The starting design is a 73-residue minibinder whose two helices lie against a helical stretch of its target, a phage regulatory CII family protein from the Pseudomonas syringae group.

Target sequence: MEAFLDACQATVKENEPKALAAKMGLSHVSLLQRANPDNDAHHLTIEHLFGLMLHTGDHRPLQVLARELGFEVVARVPQKPISLNQALLHLSSEMAEVTLEVCRALEDGRVCQTEKASISREIGHTRQKLDLLEESVKVA

Starting binder sequence: NDDDDDERDEELLELLAALLRTIDRNIRIVKRSMRDNDDDDDDDAEDDARLLAALKRMRERALEIAARIRARR

Predicted structure:
Amino acid sequence: MEAFLDACQATVKENEPKALAAKMGLSHVSLLQRANPDNDAHHLTIEHLFGLMLHTGDHRPLQVLARELGFEVVARVPQKPISLNQALLHLSSEMAEVTLEVCRALEDGRVCQTEKASISREIGHTRQKLDLLEESVKVA
Amino acid sequence: NDDDDDERDEELLELLAALLRTIDRNIRIVKRSMRDNDDDDDDDAEDDARLLAALKRMRERALEIAARIRARR
């Protein structure tokens, strides 16, 4: 909870808080009070949390909240649809990359932190190719 | 131990063999796509070139891993 509230305050303070407050329909003072974790009288609402991230493009509060609860957040990149054959080709090729990274790690006998990071990155790329296929199916 | 290592190595070689078949198939598909594109200036041609380069690098890395496993046997 504390790390999450600190992330909310940091996001407010680092992204031009006077202009941000105007975009959120709040006074500058009200936004700072609500973002202050030590303020017992004023809090961010859920709608404020969404607006904060929407208007800044800074998603640290979401990422910290997810990690505190044992989850990881990956940005969903908007995918321009392509032919189904090309979508499958990209997905198949990215799955091959994941397989290769795991095989490399298993060949070493232990999965170190560098290898965990590399595998996680390729898993993220695979999710992006699944999103691409999903979008491409919608318009096929 | 040696028995567990041998079983793991055999399974890794089988996985790498299947992986190489997939990579080689995808290389053929990309090369066909590149021949079928008469426009060489669009995003599709550049995307095909990047994917081909990545597939070739994956192929080389897979062969290197397989060679290291075989050298242990």
């Amino acid at each position: 909870m504390e790390a999450f509230l600190d992330a909310c305050q940091a996001t407010v303070k680092e992204n031009e808080p006077k202009a941000l407050a105007a975009k959120m329909g709040l006074s500058h003072v009200s936004l700072l009070q609500r973002a202050n974790p030590d303020n017992d009288a004023h809090h961010l609402t859920i709608e404020h949390l969404f607006g904060l991230m929407l208007h800044t493009g800074d998603h640290r509060p979401l990422q910290v909240l997810a990690r505190e609860l044992g989850f990881e957040v990956v940005a969903r990149v908007p995918q321009k649809p392509i032919s189904l054959n090309q979508a499958l080709l990209h997905l198949s090729s990215e799955m091959a990359e994941v397989t290769l990274e795991v095989c490399r790690a298993l060949e070493d006998g232990r999965v170190c932190q560098t290898e965990k990071a590399s595998i996680s990155r390729e898993i993220g790329h695979t999710r992006q190719k699944l999103d691409l296929l999903e979008e491409s199916v919608k318009v096929a | 131990n040696d028995d567990d290592d041998d079983e793991r190595d055999e399974e890794l070689l089988e996985l790498l063999a299947a992986l190489l078949r997939t990579i080689d198939r995808n290389i053929r598909i990309v090369k066909r796509s590149m021949r079928d594109n008469d426009d060489d200036d669009d995003d599709d041609a550049e995307d095909d070139a990047r994917l081909l380069a990545a597939l070739k690098r994956m192929r080389e890395r897979a062969l290197e891993i397989a060679a290291r496993i075989r050298a242990r046997r």

The binder's first helix sets Leu12, Leu15, Leu16 and Leu19 against the target between Ala96 and Glu107, while Asn26, Ile29 and Val30 gather around the target's Leu89. The second helix runs back alongside it, from Asp47 at the target's His90 to Arg68 at its Glu107. Throughout, residues numbered up to 73 are the binder's, and higher numbers are the target's. All structures and changes in binding described here are computed, and none is measured.

The first mutant has isoleucine in place of Leu15, glutamine in place of Lys56 and methionine in place of Ile65. Leu15 touches Cys103, Lys56 has no lasting target contact, and Ile65 rests against Arg104 and Glu107. Predicted affinity is higher, and all three substitutions are carried forward. Ile15 still meets Cys103, while Met65 lies against Cys103 and Arg104, and Ile69 eases away from Glu107. Flexible methionine may fit the surface around the cysteine better, although its share of the gain cannot be separated.

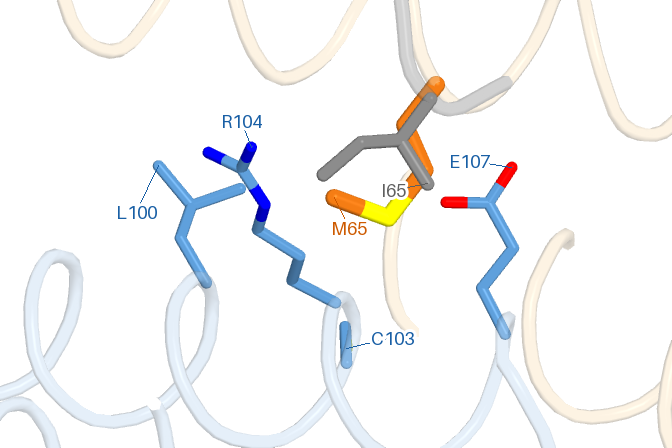
Methionine in place of Ile65 near the target's Leu100, Cys103, Arg104 and Glu107, with the old side chain gray, the new one orange and target residues blue. These views use one predicted model apiece and draw its polar contacts as dashes; only those that persist from model to model count as bonds in the text.

Next come glutamate in place of Asp5, which is off the interface, and aspartate in place of Asn26, which touches Leu89 and hydrogen-bonds to Ser92 and Ser93. Predicted affinity is about the same, so the best design so far stands. Asp26 keeps Leu89 and the bond to Ser92, suggesting that the bond to Ser93 is dispensable.

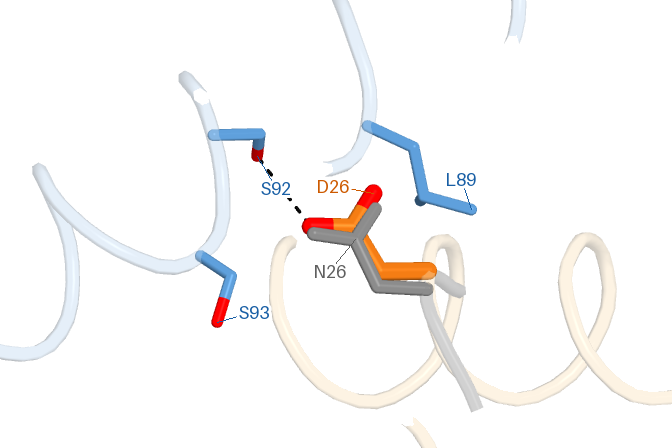
Aspartate in place of Asn26, beside the target's Leu89, Ser92 and Ser93.

Another mutant puts glutamine in place of Arg8 and methionine in place of Arg61. Arg8 grazes Leu106 and Gly109; Arg61 forms salt bridges with Glu97 and Glu101 and leans on Leu100. This is a poorer predicted binder and is set aside. Gln8 makes no lasting contact, and Met61 retains only Leu100. The likely cost is leaving that acidic patch without a positive partner.

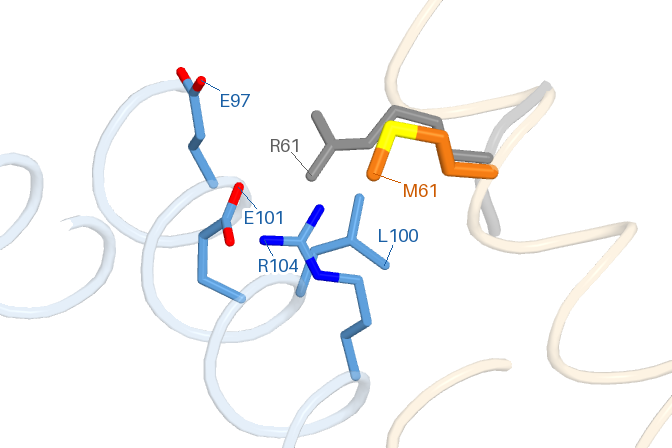
Methionine in place of Arg61, with the target's Glu97, Leu100, Glu101 and Arg104.

Now consider arginine in place of Leu16, which lightly contacts Leu100 and Cys103, with leucine in place of Ile29, which meets Leu89. The calculation disfavors the pair. Arg16 gains a salt bridge to Glu107, Leu29 keeps Leu89, and Leu51 picks up His90, so the contacts do not explain the decline. Possibly a charge sits badly among the neighboring nonpolar side chains.

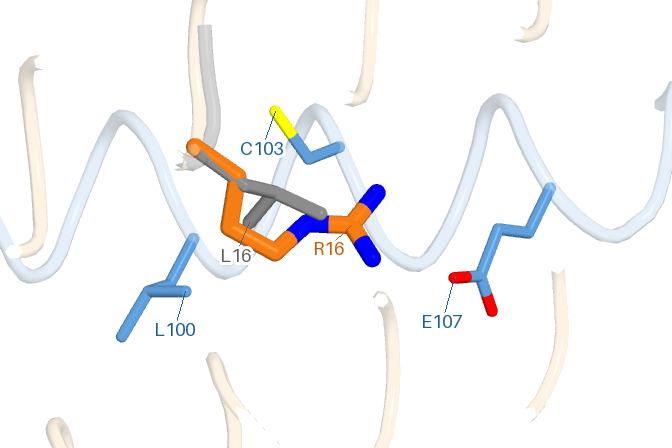
Arginine in place of Leu16, near the target's Leu100, Cys103 and Glu107.

The following mutant has arginine in place of Met65, histidine in place of Arg68 and tyrosine in place of Ile69. Met65 covers Cys103 and Arg104, Arg68 pairs with Glu107, and Ile69 just reaches that glutamate. Predicted affinity is far lower, and no reliable bound arrangement emerges. Arg65 would plausibly be repelled by Arg104, while the shorter, mostly neutral histidine is a poor stand-in for a salt-bridging arginine.

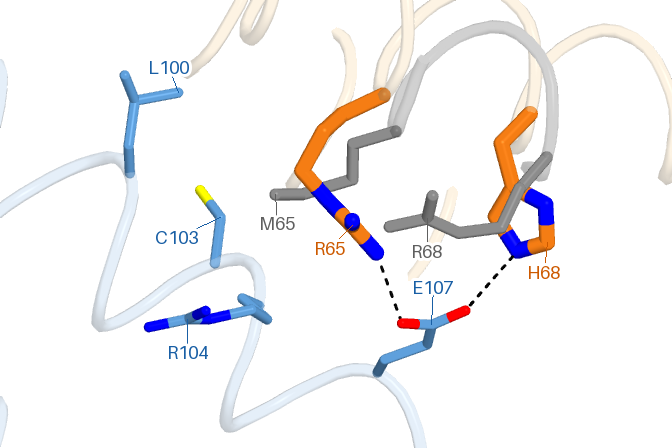
Arginine in place of Met65 and histidine in place of Arg68, with the target's Leu100, Cys103, Arg104 and Glu107.

The same region receives isoleucine in place of Leu12, glutamate in place of Met65 and asparagine in place of Ile69. Leu12 rests on Cys103 and Leu106, Met65 on Cys103 and Arg104, and Ile69 brushes Glu107. The result is a much poorer predicted binder whose placement is uncertain. Mutants with either charge at position 65 have now fared badly, which hints at a need for nonpolar contact, though each carries other changes.

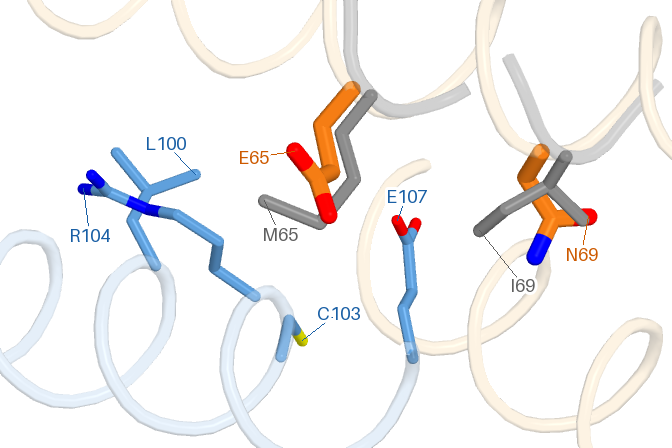
Glutamate in place of Met65 and asparagine in place of Ile69, near the target's Leu100, Cys103, Arg104 and Glu107.

Take threonine in place of Ile23, asparagine in place of Arg61 and leucine in place of Arg68. Ile23 skims Ala96, Arg61 engages Glu97, Glu101 and Leu100, and Arg68 pairs with Glu107. This combination is strongly disfavored by the calculation, which cannot settle on a complex. Removing both positive charges opposite an acidic surface is a reasonable explanation.

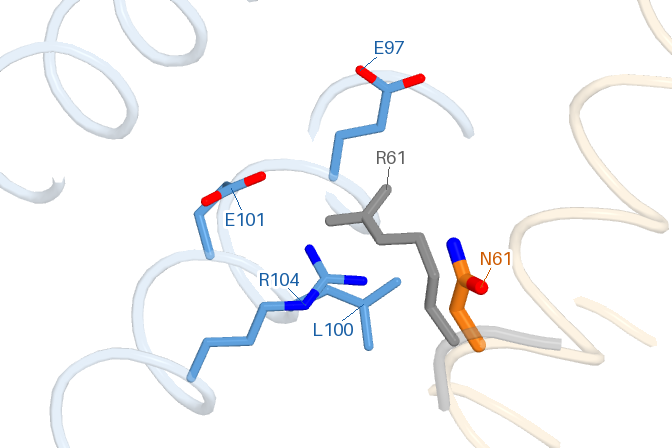
Asparagine in place of Arg61, with the target's Glu97, Leu100, Glu101 and Arg104.

Another set is methionine in place of Leu12, valine in place of Leu55 and lysine in place of Arg72. The old residues respectively lie against Cys103 and Leu106, graze Ser93, and form a salt bridge with Glu107. Predicted affinity is much lower, with no trustworthy structure to explain why. Each substitution preserves chemical class, so shape may matter, as may valine's weak tendency to form helices.

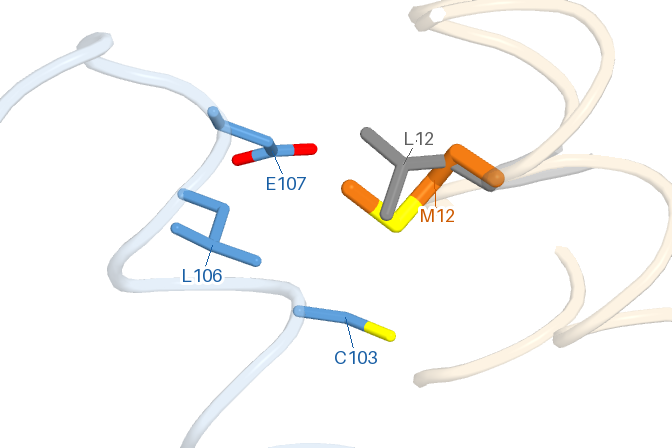
Methionine in place of Leu12, beside the target's Cys103, Leu106 and Glu107.

The next mutant combines threonine in place of Ile29, glutamate in place of Asp43 and alanine in place of Glu46. Only Ile29 has a regular target contact, at Leu89. It is a better predicted binder and becomes the best design so far, with all three substitutions retained. Thr29 still touches Leu89, and the binder's Ser33 gains a hydrogen bond to Gln86. Smaller threonine may let this end settle, or Glu43 and Ala46, which remain out of contact, may steady the second helix.

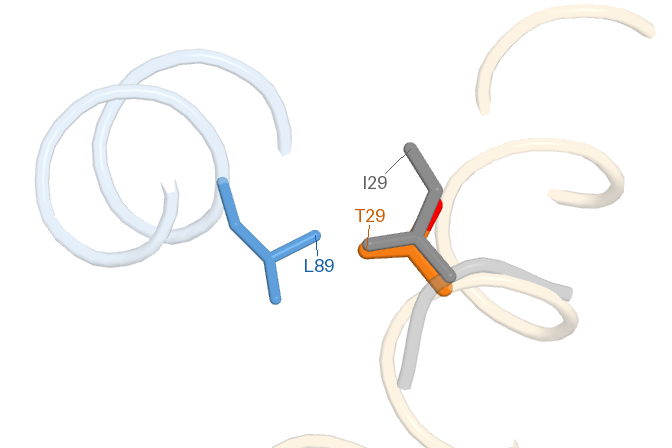
Threonine in place of Ile29, next to the target's Leu89.

On that background come alanine in place of Leu19, isoleucine in place of Leu55 and glutamate in place of Arg72. Leu19 nestles among Ala96, Thr99 and Leu100, Leu55 brushes Ser93, and Arg72 pairs with Glu107. Predicted affinity is lower. Ile55 meets Ser93 more fully, but Ala19 hardly reaches Thr99 and Leu100, Glu72 loses the salt bridge, and the bond from Asp47 to His90 disappears. A gap left by alanine and the charge reversal could both contribute.

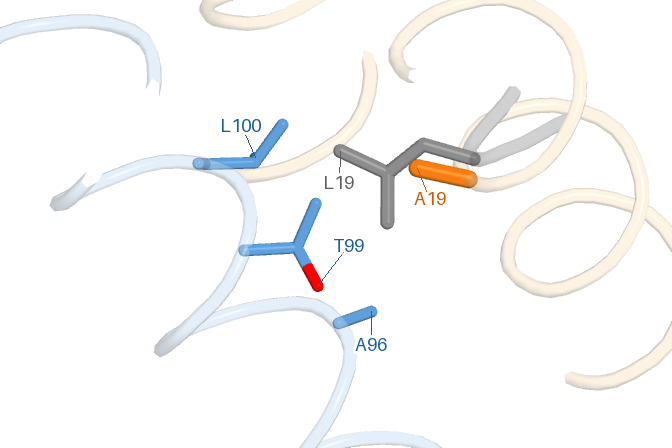
Alanine in place of Leu19, facing the target's Ala96, Thr99 and Leu100.

Then we have glycine in place of Ile23, glutamate in place of Asp47 and leucine in place of Arg68. Ile23 lightly touches Ala96, Asp47 hydrogen-bonds to His90, and Arg68 pairs with Glu107. The calculation heavily disfavors this mutant and finds no dependable binding position. Glycine may loosen the first helix, and leucine again removes a charged partner for Glu107.

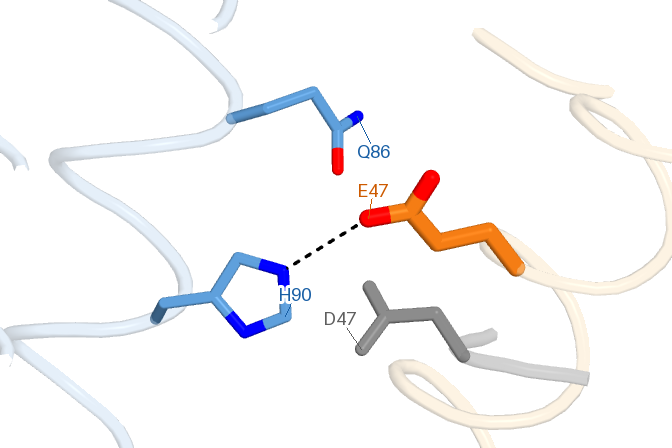
Glutamate in place of Asp47, near the target's Gln86 and His90.

A double mutant has glutamate in place of Leu51, which contacts Leu89 and His90, and tyrosine in place of Met65, which here contacts Leu100, Cys103 and Arg104. It is a far poorer predicted binder, and its docking is unresolved. Glutamate would bring charge against nonpolar Leu89, while tyrosine's rigid ring may not fit where methionine bends.

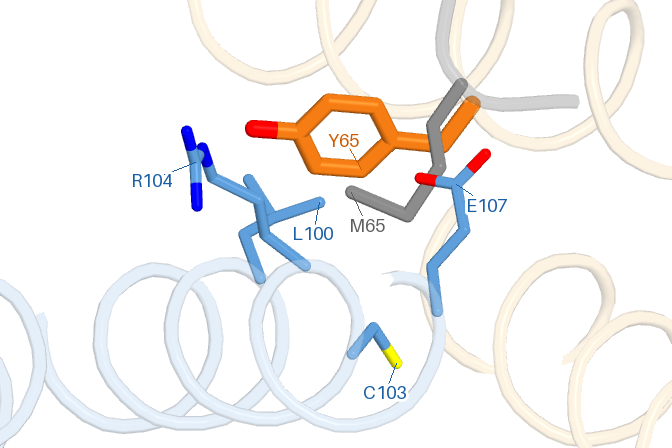
Tyrosine in place of Met65, with the target's Leu100, Cys103, Arg104 and Glu107.

Next are methionine in place of Leu12, alanine in place of Val30 and tyrosine in place of Leu51. Leu12 meets Cys103 and Leu106, Val30 meets Leu89, and Leu51 meets Leu89 and His90. Predicted affinity is far lower, again without a well-defined complex. Shrinking one neighbor of Leu89 and enlarging another may spoil the fit, but Met12 has also appeared in a disfavored mutant before.

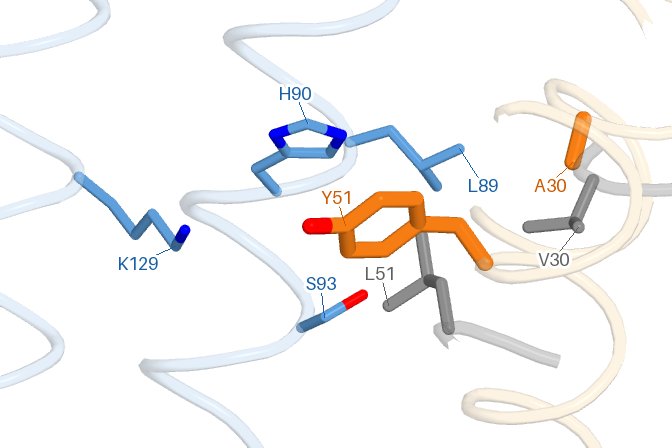
Tyrosine in place of Leu51 and alanine in place of Val30, with the target's Leu89, His90, Ser93 and Lys129.

In the middle of the interface come glutamine in place of Leu19, arginine in place of Met58 and valine in place of Arg61. Leu19 contacts Ala96, Thr99 and Leu100; Met58 contacts Ala96, Glu97 and Leu100; Arg61 contacts Glu97, Glu101 and Leu100. The mutant is strongly disfavored by the calculation. Arg58 bonds to Ser93 and forms salt bridges with Glu94 and Glu97, and Gln19 bonds to Thr99. However, Gln19 loses Leu100, Val61 has no salt bridges, and Asn26 releases both serines. The new polar bonds apparently cannot repay these losses, perhaps especially the nonpolar contact at position 19.

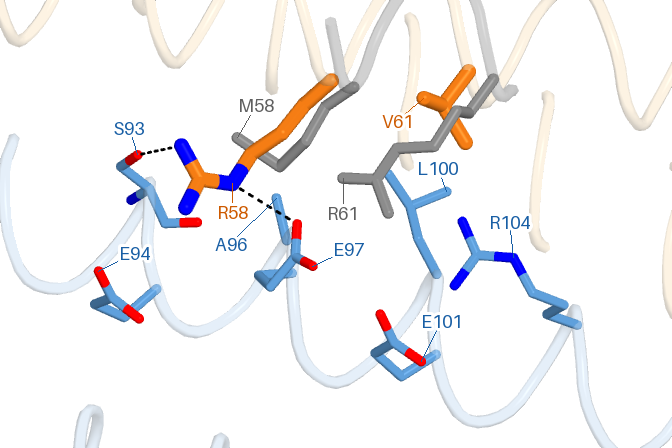
Arginine in place of Met58 and valine in place of Arg61, with the target's Ser93, Glu94, Ala96, Glu97, Leu100, Glu101 and Arg104.

Another mutant pairs aspartate in place of Asn26 with lysine in place of Met58. Asn26 contacts Leu89, Ser92 and Ser93, and Met58 lies over Ala96, Glu97 and Leu100. The calculation favors it, and both substitutions enter the best design so far. Lys58 keeps contact with Leu100 while adding a salt bridge to Glu97 and a hydrogen bond to Ser93, the serine that Asp26 gives up. Ile23 also closes on Ala96, and Asp48 bonds to Gln86. Since Asp26 made little difference earlier, lysine is the likelier contributor, though the background has changed. Its hydrocarbon stem and charged tip suit this mixed surface.

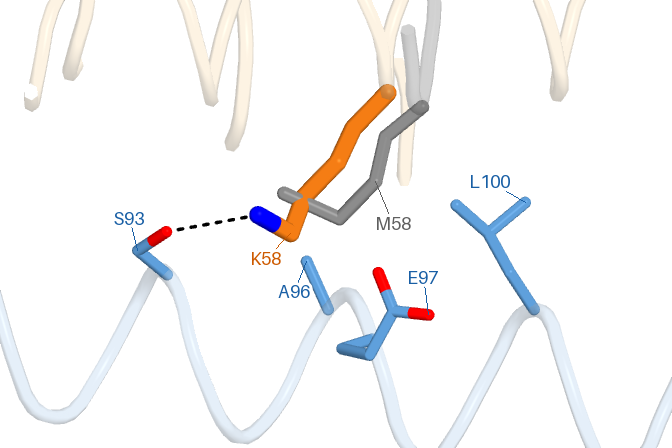
Lysine in place of Met58, beside the target's Ser93, Ala96, Glu97 and Leu100.

Now take glutamate in place of Asp5 and asparagine in place of Asp24, neither of which regularly contacts the target. Predicted affinity is essentially unchanged, and neither is kept. The new side chains also stay clear of the target, which probably accounts for the result.

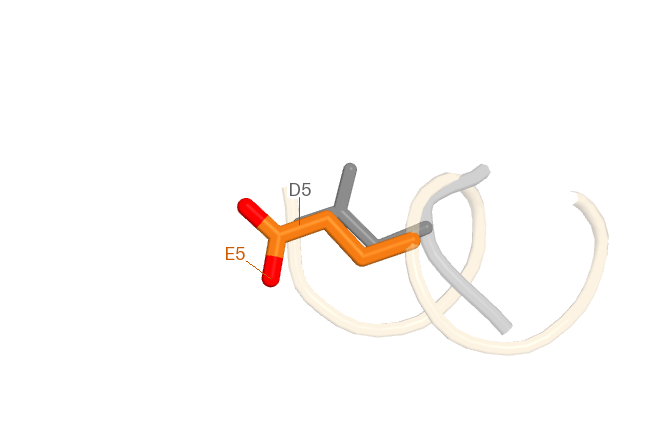
Glutamate in place of Asp5, with no target residue close enough to draw.

The following mutant has glutamate in place of Asp4, leucine in place of Asp48 and valine in place of Arg61. Asp4 is off the interface, Asp48 bonds to Gln86, and Arg61 engages Glu97, Glu101 and Leu100. It is a comparable predicted binder, so the best design so far remains. Leu48 rests against Gln86, which now bonds to Asp47, and Val61 keeps only Leu100. Arg61's salt bridges are thus not always needed, perhaps because Lys58 now partners Glu97, or because the changes around Gln86 compensate.

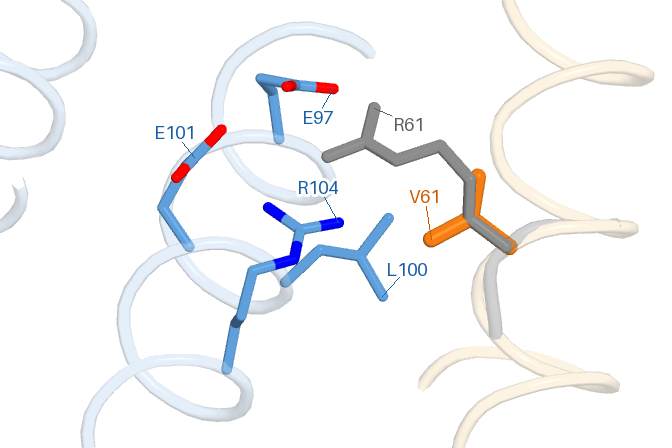
Valine in place of Arg61, with the target's Glu97, Leu100, Glu101 and Arg104.

Consider alanine in place of Arg8, tyrosine in place of Leu51 and phenylalanine in place of Arg61. Arg8 skims Leu106, Glu107 and Gly109, Leu51 meets Leu89 and His90, and Arg61 spans Glu97, Leu100 and Glu101. Predicted affinity is much lower. Ala8 makes no contact, and Phe61 keeps only Leu100. Tyr51 bonds to His90 but leaves Leu89, while Thr29, Ile23 and Asp47 lose their partners Leu89, Ala96 and His90. As valine was tolerated at position 61, aromatic bulk seems a likelier cause than lost charge alone.

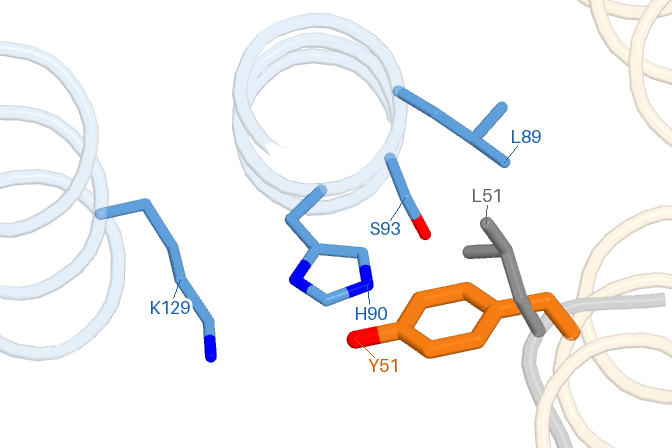
Tyrosine in place of Leu51, with the target's Leu89, His90, Ser93 and Lys129.

Another mutant carries valine in place of Asn37 and glycine in place of Asp38, both in the connecting loop, and arginine in place of Glu64. None of the old residues has a lasting target contact. The calculation shows no clear preference, and the substitutions are not retained. The new residues likewise miss the target, consistent with the lack of effect.

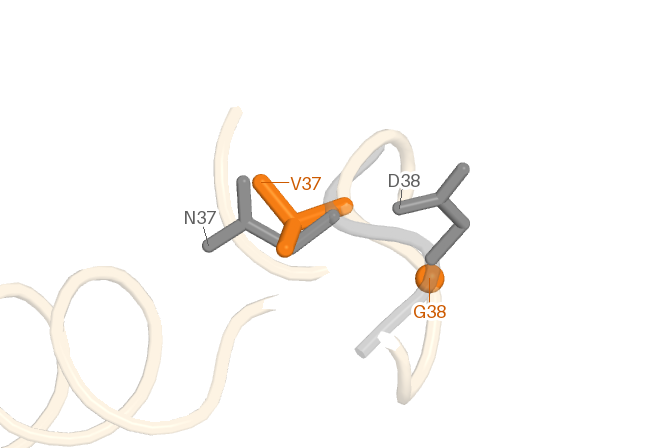
Valine in place of Asn37 and glycine in place of Asp38, with no target residue near enough to draw.

The best design overall therefore carries Ile15, Asp26, Thr29, Glu43, Ala46, Gln56, Lys58 and Met65. It is a far better predicted binder than the starting design, and its interface is modelled with confidence.

Final binder sequence: NDDDDDERDEELLEILAALLRTIDRDIRTVKRSMRDNDDDDDEDAADDARLLAALQRKRERALEMAARIRARR

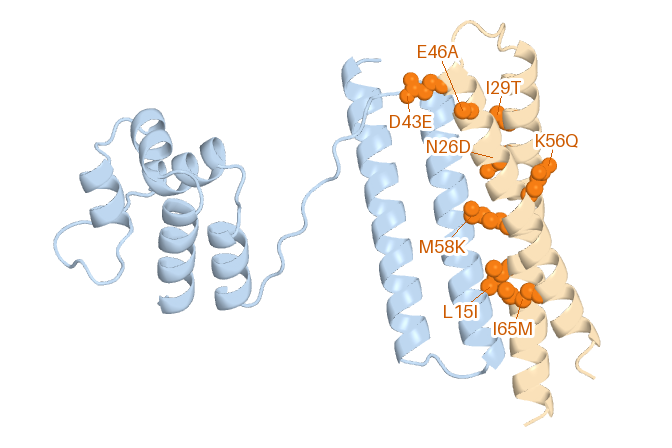
The whole final complex, with the target pale blue, the binder pale orange and side chains that differ from the start shown as orange spheres.

Although most substitutions were tested in groups, the predictions favor a consistent pattern. Nonpolar side chains of moderate size follow the target helix: Val30 and Leu51, helped by Thr29, at Leu89; Ile23 and Leu19 across Ala96, Thr99 and Leu100; and Leu12 and Met65 around Cys103. Short polar side chains suit one end, with Asp26 bonding to Ser92, Asp47 to His90 and the replaceable Asp48 to Gln86. Long positive side chains suit the glutamates, with Lys58 at Glu97, Arg68 at Glu107 and Arg61 at Glu97 and Glu101, although Arg61 appears less important once Lys58 is present.

The predictions argue against charged or aromatic residues at positions 51 and 65, a small or polar residue at 19, and removal of the positive charge at 68. The tested changes in the connecting loop and at the binder's N-terminal tip make little difference. Above all, the calculation favors polar bonds that preserve the nonpolar fit beneath them.